Variants of an antibody Fv against a DUF4160 domain protein

The target was a DUF4160 domain-containing protein from Caulobacteraceae.

Target sequence: MPTIAFFYGIAIRMYFNDHAPAHVHAYHGGLEARFDIATGKMIDGRLGRKQRKIVENWILMYGRELNAAWTAVRNDETPERIPGPDTDHDI

Starting Fv: VH: EVQLVESGGGLVQPGGSLRLSCAASGFNFLFFIMNWVRQAPGKGLEWVGQISSFVDDGTTHYAESVKGRFTISRDDSKNSLYLQMNSLKTEDTAVYYCARQVLDPKSIDYWGQGTTVTVSS VL: DIVMTQTPLSLSVTPGQPASISCKSSQSLLDSDGKNLLNWVLQKPGQSPQRLIYEASNRSSGVPDRFSGSGSGTDFTLKISRVEAEDVGVYYCMQLYSLPTFGQGTKLEIK

Predicted complex (target, then binder):
Amino acid sequence: MPTIAFFYGIAIRMYFNDHAPAHVHAYHGGLEARFDIATGKMIDGRLGRKQRKIVENWILMYGRELNAAWTAVRNDETPERIPGPDTDHDI
Amino acid sequence: EVQLVESGGGLVQPGGSLRLSCAASGFNFLFFIMNWVRQAPGKGLEWVGQISSFVDDGTTHYAESVKGRFTISRDDSKNSLYLQMNSLKTEDTAVYYCARQVLDPKSIDYWGQGTTVTVSS
Amino acid sequence: DIVMTQTPLSLSVTPGQPASISCKSSQSLLDSDGKNLLNWVLQKPGQSPQRLIYEASNRSSGVPDRFSGSGSGTDFTLKISRVEAEDVGVYYCMQLYSLPTFGQGTKLEIK
């Protein structure tokens, strides 16, 4: 269950050998929800309305990296950390 | 590629109004603090104001010299930043830049090409 | 507001010689994470501003290593080890500890 990103108090995690379809778990304020990597939409669970919009938009920004991370956890490998939504990519 | 393109500059008389736009592309505009910075002819850079991201509910802040006369807004669905300038004065004559602010590392990393506002009788 | 004071306001430098620009802030720019929230910005003639240095000492992508930033707290320095013709322009320090404020600018010219 590595944490692959953290931003605005939201922890994004993947579980080794988790069930398809490819997804992430988002944690905030004691709440948990699962999000589909391909669509960016919440599958189940709960988050605050603001946090849900943040996570949905972040997933759409990092689809390629999230799919690579999903492949890594399916192979029992530690996935790469993924930047937050407001990180400078030119550094 | 991050791009910021300002438009809407022009010639206006003192007391007039003008609305500037900044079109953003190449990044998810929703998450960024956006700034307006101006430069009067032959002078240095002067911060005008900013609008926070969706995360901070689009809260605005202004330099004292423009407070009450200028209003910053954003439309995240159009990736656009706006500056409404009212009660314009000759000292508002400047090139106006929009600029993206990043939280990590905290910096202003991209600037537009600017749009020129001239306030003259 | 945090006041940023640059010295000198103008520099004329022979190509190949070093240049140094000082920036002082009216209060510390060191944040709780130990980061100095100071940027250096270059505006070349007829161009928009561009970020040169962030967090006092880190070069932006594409900035030559002849540029270096240093300092902490309230006292900061930008150095160019060997000035080249392409370095002409106006250099601004800018703080981001609070709402942004700029120094007055330092105009660098080739002599």

The site had a helical part, including Lys50, Lys53, Ile54, Asn57 and Met61, and an acidic loop running from Pro85 to Ile91, with Tyr8 contributing from another loop. Binder residues are marked heavy or light and numbered sequentially along each chain; unmarked residues are the target's. All structures and binding outcomes were computed, and none was measured. Each mutant was built on and compared with the template, the best design up to that point.

1. Heavy D104V/D109N replaced two CDR-H3 aspartates. Heavy Asp104 had made a backbone hydrogen bond with Asp88, and heavy Asp109 had pressed against that same acidic residue. Introducing the pair greatly raised predicted affinity. Heavy Val104 bonded through its backbone to both Asp86 and Asp88, and heavy Asn109 hydrogen-bonded to Asp88. Less repulsion from the acidic loop was the likely reason, though neither replacement was tested alone. This mutant became the template.

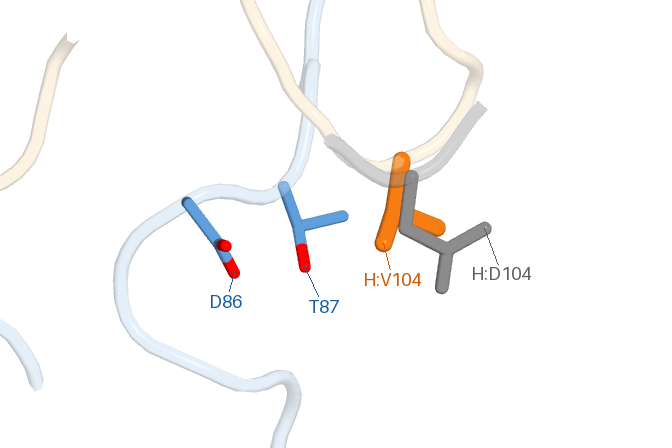
Heavy D104V, with the old side chain gray, the new one orange, and target Asp86 and Thr87 blue. Dashes in these pictures mark polar contacts in a single prediction; the description keeps to bonds found in a majority of the models.

2. Heavy V55W enlarged a CDR-H2 valine that had rested against Tyr8 and Ile54, with a backbone hydrogen bond to Lys50. The replacement was of note because it severely impaired modelled binding. Heavy Trp55 kept those contacts and also leaned on Lys50, but heavy Val104 lost its bond to Asp86. The bulky indole probably disturbed how the Fv sat.

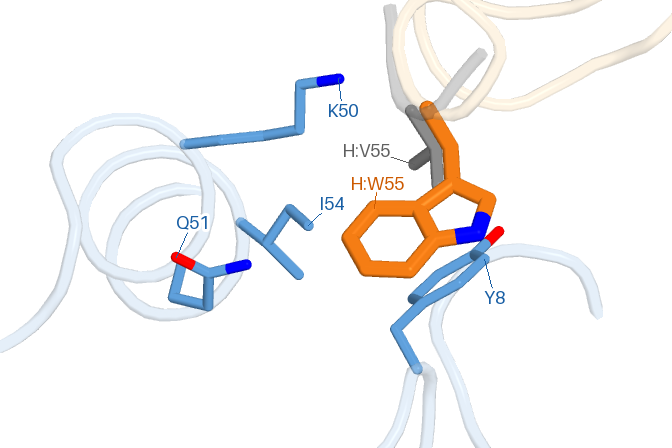
Heavy V55W with target Tyr8, Lys50, Gln51 and Ile54.

3. Heavy V55D/V104H changed the valine beside Tyr8 and Ile54 and the valine bonded to the backbone of Asp86 and Asp88. The pair left the Fv a much weaker predicted binder. The complex could not be modelled reliably, so no new contacts could be read. A carboxylate against a hydrophobic patch was a plausible cost, but the histidine may have contributed.

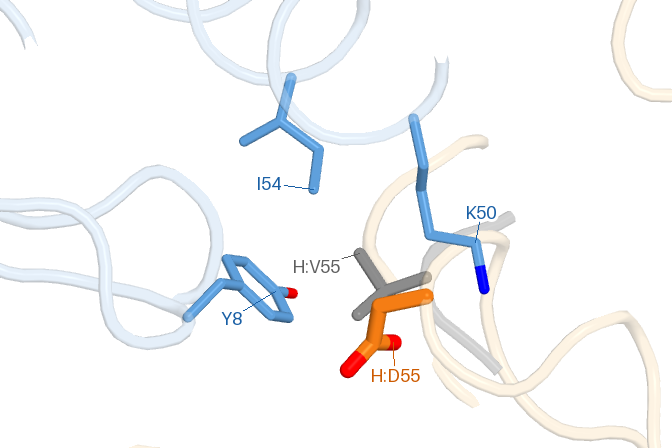
Heavy V55D with target Tyr8, Lys50 and Ile54.

4. Heavy F31L/light Y54I removed two aromatic rings. Heavy Phe31, in CDR-H1, had spanned Ile54, Asn57, Met61 and Pro85, while light Tyr54, in the framework, had met Ile91. In the prediction, the pair seemed to hurt binding badly. Heavy Leu31 reached only Pro85 and heavy Leu30 lost Asn57, whereas light Ile54 still met Ile91. Lost packing on the helix was the likelier cause, although the replacements were not separated.

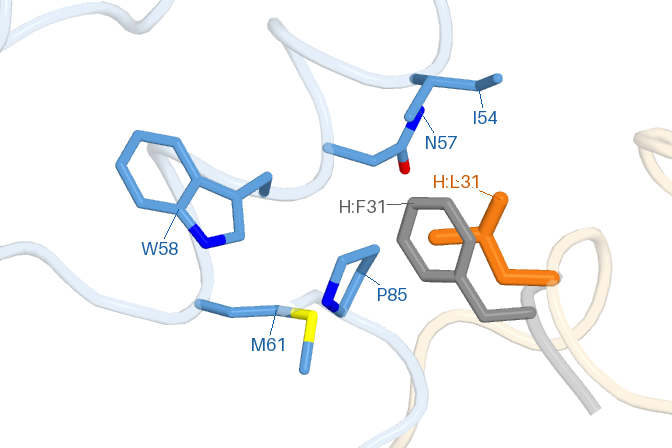
Heavy F31L with target Ile54, Asn57, Trp58, Met61 and Pro85.

5. Heavy F31M/D57Y replaced the same phenylalanine, between the helix and Pro85, and the CDR-H2 aspartate that had formed a salt bridge with Lys50. The change was computed to be affinity-reducing. Heavy Met31 held Asn57 and Pro85 but not Ile54 or Met61, and heavy Tyr57 offered Lys50 a neutral hydrogen bond. Heavy Leu30 lost Lys53 and heavy Val102 lost Thr87, while heavy Asn109 gained packing against Asp88. Either the missing ring or the missing charge pair could have been responsible.

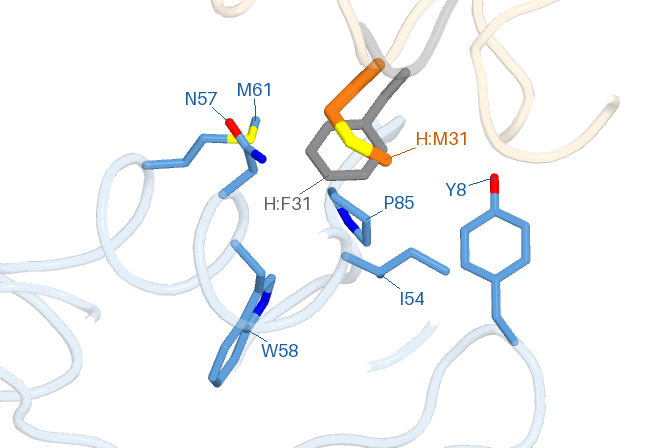
Heavy F31M with target Ile54, Asn57, Met61 and Pro85 among the residues drawn.

6. Heavy L30N put an amide in place of a CDR-H1 leucine that had lain against Lys53 and Asn57. Relative to the template, it did essentially nothing to predicted binding. Heavy Asn30 hydrogen-bonded to Asn57, and heavy Phe54 lost contact with Lys50. The new bond may have offset the lost packing. The template was retained.

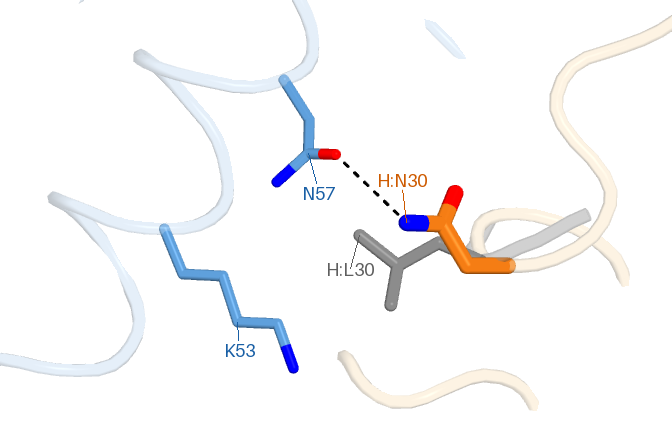
Heavy L30N with target Lys53 and Asn57.

7. Heavy L30Q/F54Q made two helix-facing residues polar. The leucine had touched Lys53 and Asn57, and the CDR-H2 phenylalanine had covered Lys50, Lys53 and Ile54. Introducing the glutamines sharply lowered predicted affinity, and no dependable binding pose emerged. Since heavy position 30 had tolerated an amide, suspicion fell on the loss of the ring, which probably suited Ile54 and the aliphatic stems of the lysines.

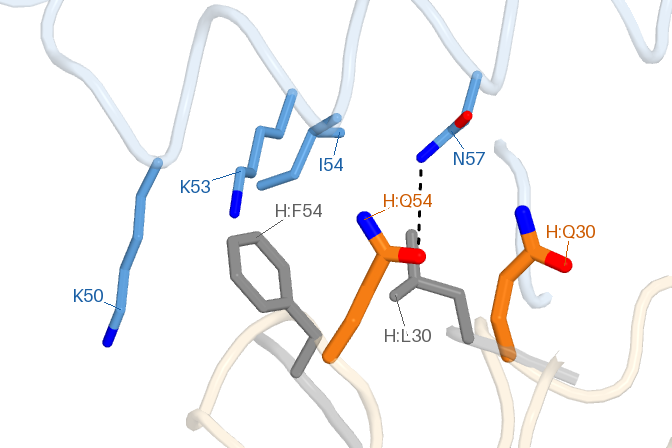
Heavy L30Q/F54Q with target Lys50, Lys53, Ile54 and Asn57.

8. Heavy V55F/V104R enlarged two valines, one contacting Tyr8, Ile54 and Lys50, the other bonded to Asp86 and Asp88. The mutant merited a note because it strongly impaired computed binding. Heavy Phe55 kept Tyr8 and the Lys50 bond but lost Ile54, heavy Arg104 kept only the Asp88 bond, and heavy Leu30 lost Lys53. The ring probably fitted poorly, and the arginine found no compensating salt bridge.

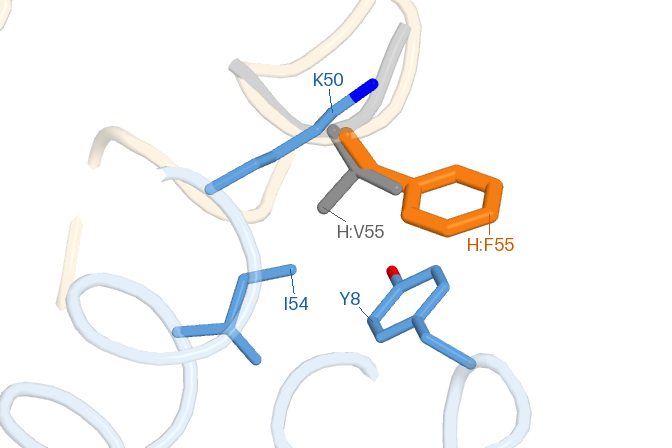
Heavy V55F with target Tyr8, Lys50 and Ile54.

9. Heavy F32L trimmed a CDR-H1 phenylalanine that had rested on Asp86. It left the Fv about as good a predicted binder as the template. Heavy Leu32 still met Asp86, heavy Asn109 added packing against Asp88, and heavy Val102 lost Thr87. This contact apparently did not require an aromatic ring. The replacement was not carried forward.

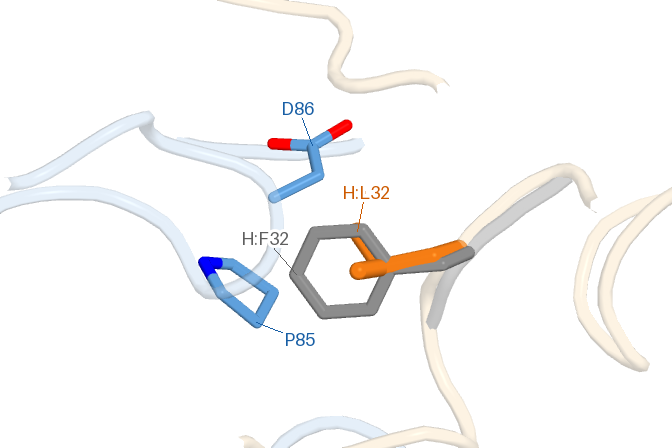
Heavy F32L with target Pro85 and Asp86.

10. Heavy N28D/light S61T changed a CDR-H1 asparagine lying against Met61 and a CDR-L2 serine that had only grazed Asp90 and Ile91. Together they seemed to hurt modelled binding. Heavy Asp28 stayed on Met61 and light Thr61 hydrogen-bonded to the Asp90 backbone, while heavy Leu30 lost Lys53. The contacts did not clearly explain the decline, though a charge beside methionine may have been unfavorable.

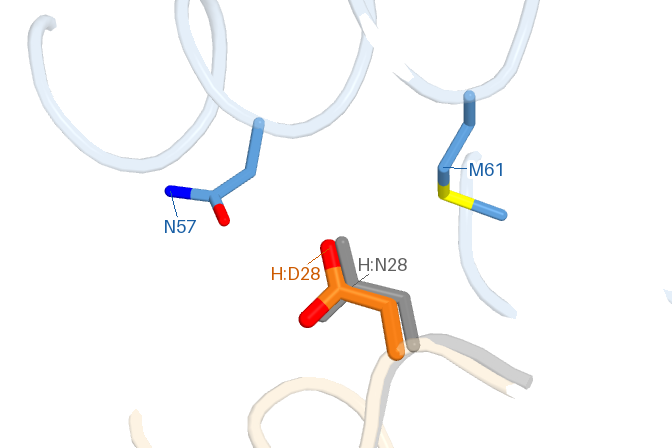
Heavy N28D with target Asn57 and Met61.

11. Heavy G58Y added a side chain at a CDR-H2 glycine that had made no consistent contact with the target. For the complex, the change was predicted to be affinity-enhancing. Heavy Tyr58 only brushed Lys53, too little to explain the gain. Replacing a flexible glycine might have steadied the loop. This mutant became the template.

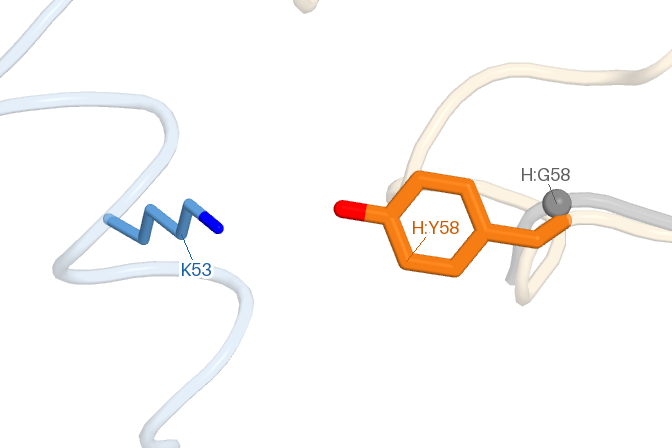
Heavy G58Y with target Lys53.

12. Heavy L30N/V55I changed the leucine, now resting only on Asn57, and the valine at Tyr8, Ile54 and Lys50. The effect relative to the template was to reduce predicted binding. Heavy Asn30 scarcely reached Asn57, heavy Ile55 kept the valine's contacts, and heavy Asn109 added packing against Asp88. Heavy L30N had been neutral earlier, suggesting that even one extra carbon at heavy position 55 was costly. However, the asparagine lacked its earlier hydrogen bond, so the cause remained uncertain.

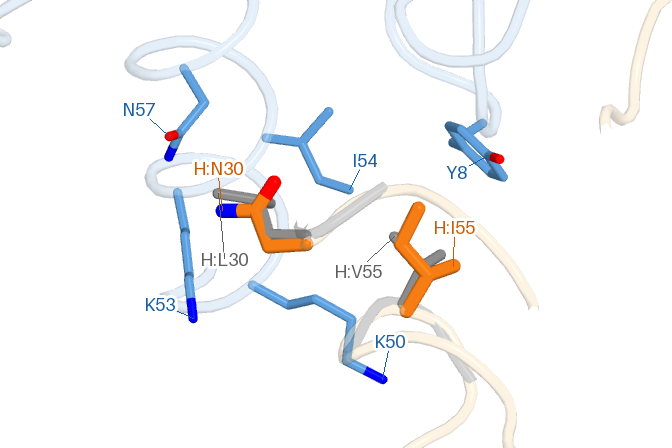
Heavy L30N/V55I with target Tyr8, Lys50, Lys53, Ile54 and Asn57.

13. Heavy L30S/V55W shortened the leucine on Asn57 and enlarged the valine on Tyr8 and Ile54. Introducing both lowered expected affinity by a wide margin. The Fv could not be placed on the target with any certainty. The result agreed with the effect of tryptophan alone, and the serine's share was unknown.

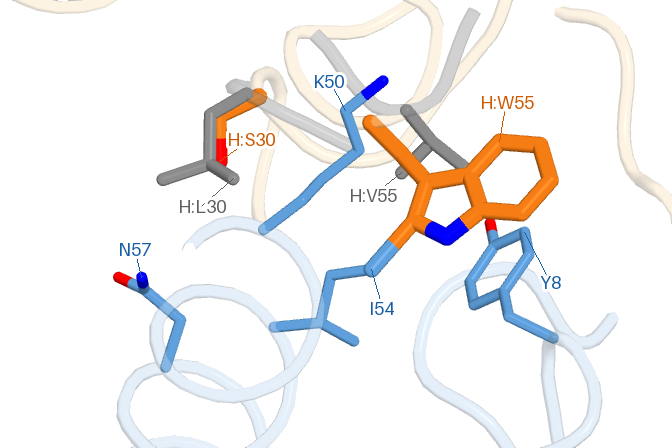
Heavy L30S/V55W with target Tyr8, Lys50, Ile54 and Asn57.

14. Heavy V55F, this time alone, replaced the valine that had touched Tyr8 and Ile54 and bonded to Lys50. It was informative because it greatly impaired predicted binding. Heavy Phe55 reached Tyr8 and Ile54 but lost the backbone bond, and neighboring heavy Phe54 came off Ile54. Heavy Asn109 again added packing against Asp88. As with tryptophan, the ring seemed too large to fit without disrupting other contacts.

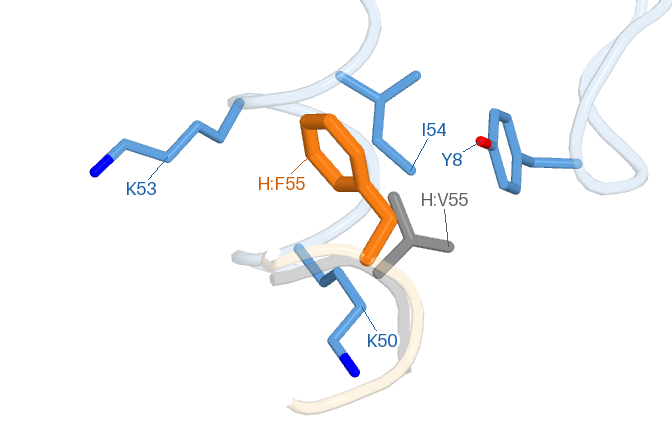
Heavy V55F with target Tyr8, Lys50, Lys53 and Ile54.

15. Heavy N28Q/L103R lengthened the amide beside Met61 and replaced a CDR-H3 leucine that had lain against Asp86 and bonded to its backbone. The pair left the Fv a stronger predicted binder. Heavy Gln28 stayed on Met61. Heavy Arg103 kept the leucine's contacts, formed a salt bridge with Asp86, and both lay against and hydrogen-bonded to Tyr8. Heavy Asn109 also gained packing against Asp88. The arginine's added contacts were the likely reason, although no mutant isolated them. Both replacements were kept.

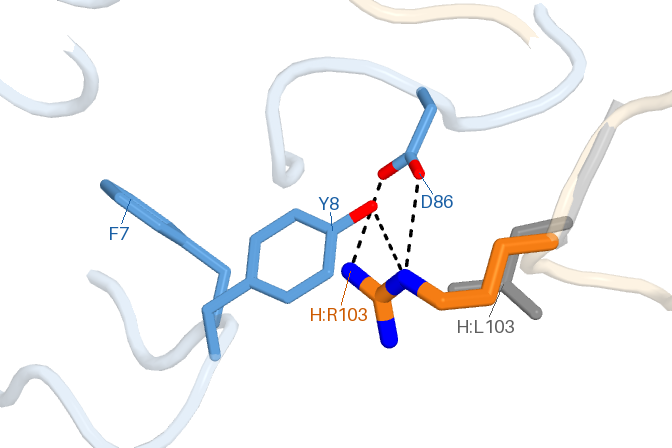
Heavy L103R with target Phe7, Tyr8 and Asp86.

The best design overall was mutant 15, which carried heavy N28Q/G58Y/L103R/D104V/D109N and an unchanged light chain. Its predicted binding ranked far above that of the starting Fv, and its interface was modelled with confidence.

Final Fv: VH: EVQLVESGGGLVQPGGSLRLSCAASGFQFLFFIMNWVRQAPGKGLEWVGQISSFVDDYTTHYAESVKGRFTISRDDSKNSLYLQMNSLKTEDTAVYYCARQVRVPKSINYWGQGTTVTVSS VL: DIVMTQTPLSLSVTPGQPASISCKSSQSLLDSDGKNLLNWVLQKPGQSPQRLIYEASNRSSGVPDRFSGSGSGTDFTLKISRVEAEDVGVYYCMQLYSLPTFGQGTKLEIK

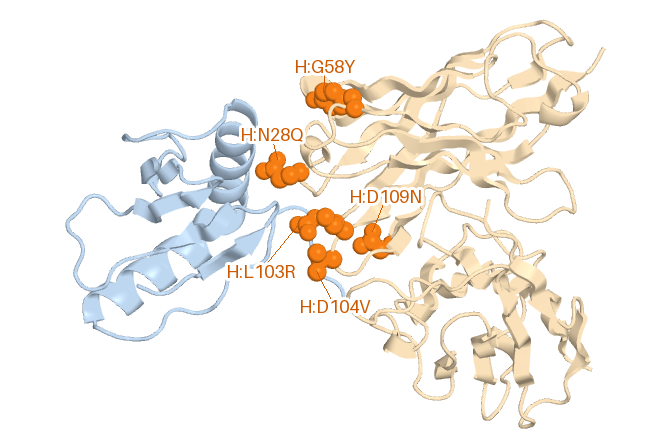
The whole final complex, with the target pale blue, the binder pale orange, and side chains that differ from the start as orange spheres.

At the acidic loop, the predictions favored a CDR-H3 without aspartates at heavy positions 104 and 109. Heavy Val104 paired with the Asp88 backbone, heavy Asn109 gave Asp88 a neutral hydrogen-bonding partner, and heavy Arg103 reached both Asp86 and Tyr8. Positive charge appeared to need the right placement, since the mutant containing heavy Arg104 fared poorly. Light Arg51 on Asp88, heavy Tyr110 on Asp90, and heavy Pro105 and light Tyr54 on Ile91 completed this side, though none was tested individually.

At the helix, the predictions favored aromatic rings at heavy positions 31 and 54 and heavy Asp57 opposite Lys50, all inferred from paired replacements. Single replacements supported tyrosine over glycine at heavy position 58 and a compact valine at heavy position 55. Heavy position 30 tolerated asparagine, heavy position 32 tolerated leucine, and a neutral amide at heavy position 28 appeared to suit Met61. The clearest thing to avoid was aromatic bulk at heavy position 55, followed by acidic side chains facing the acidic loop and removal of the rings covering the helix.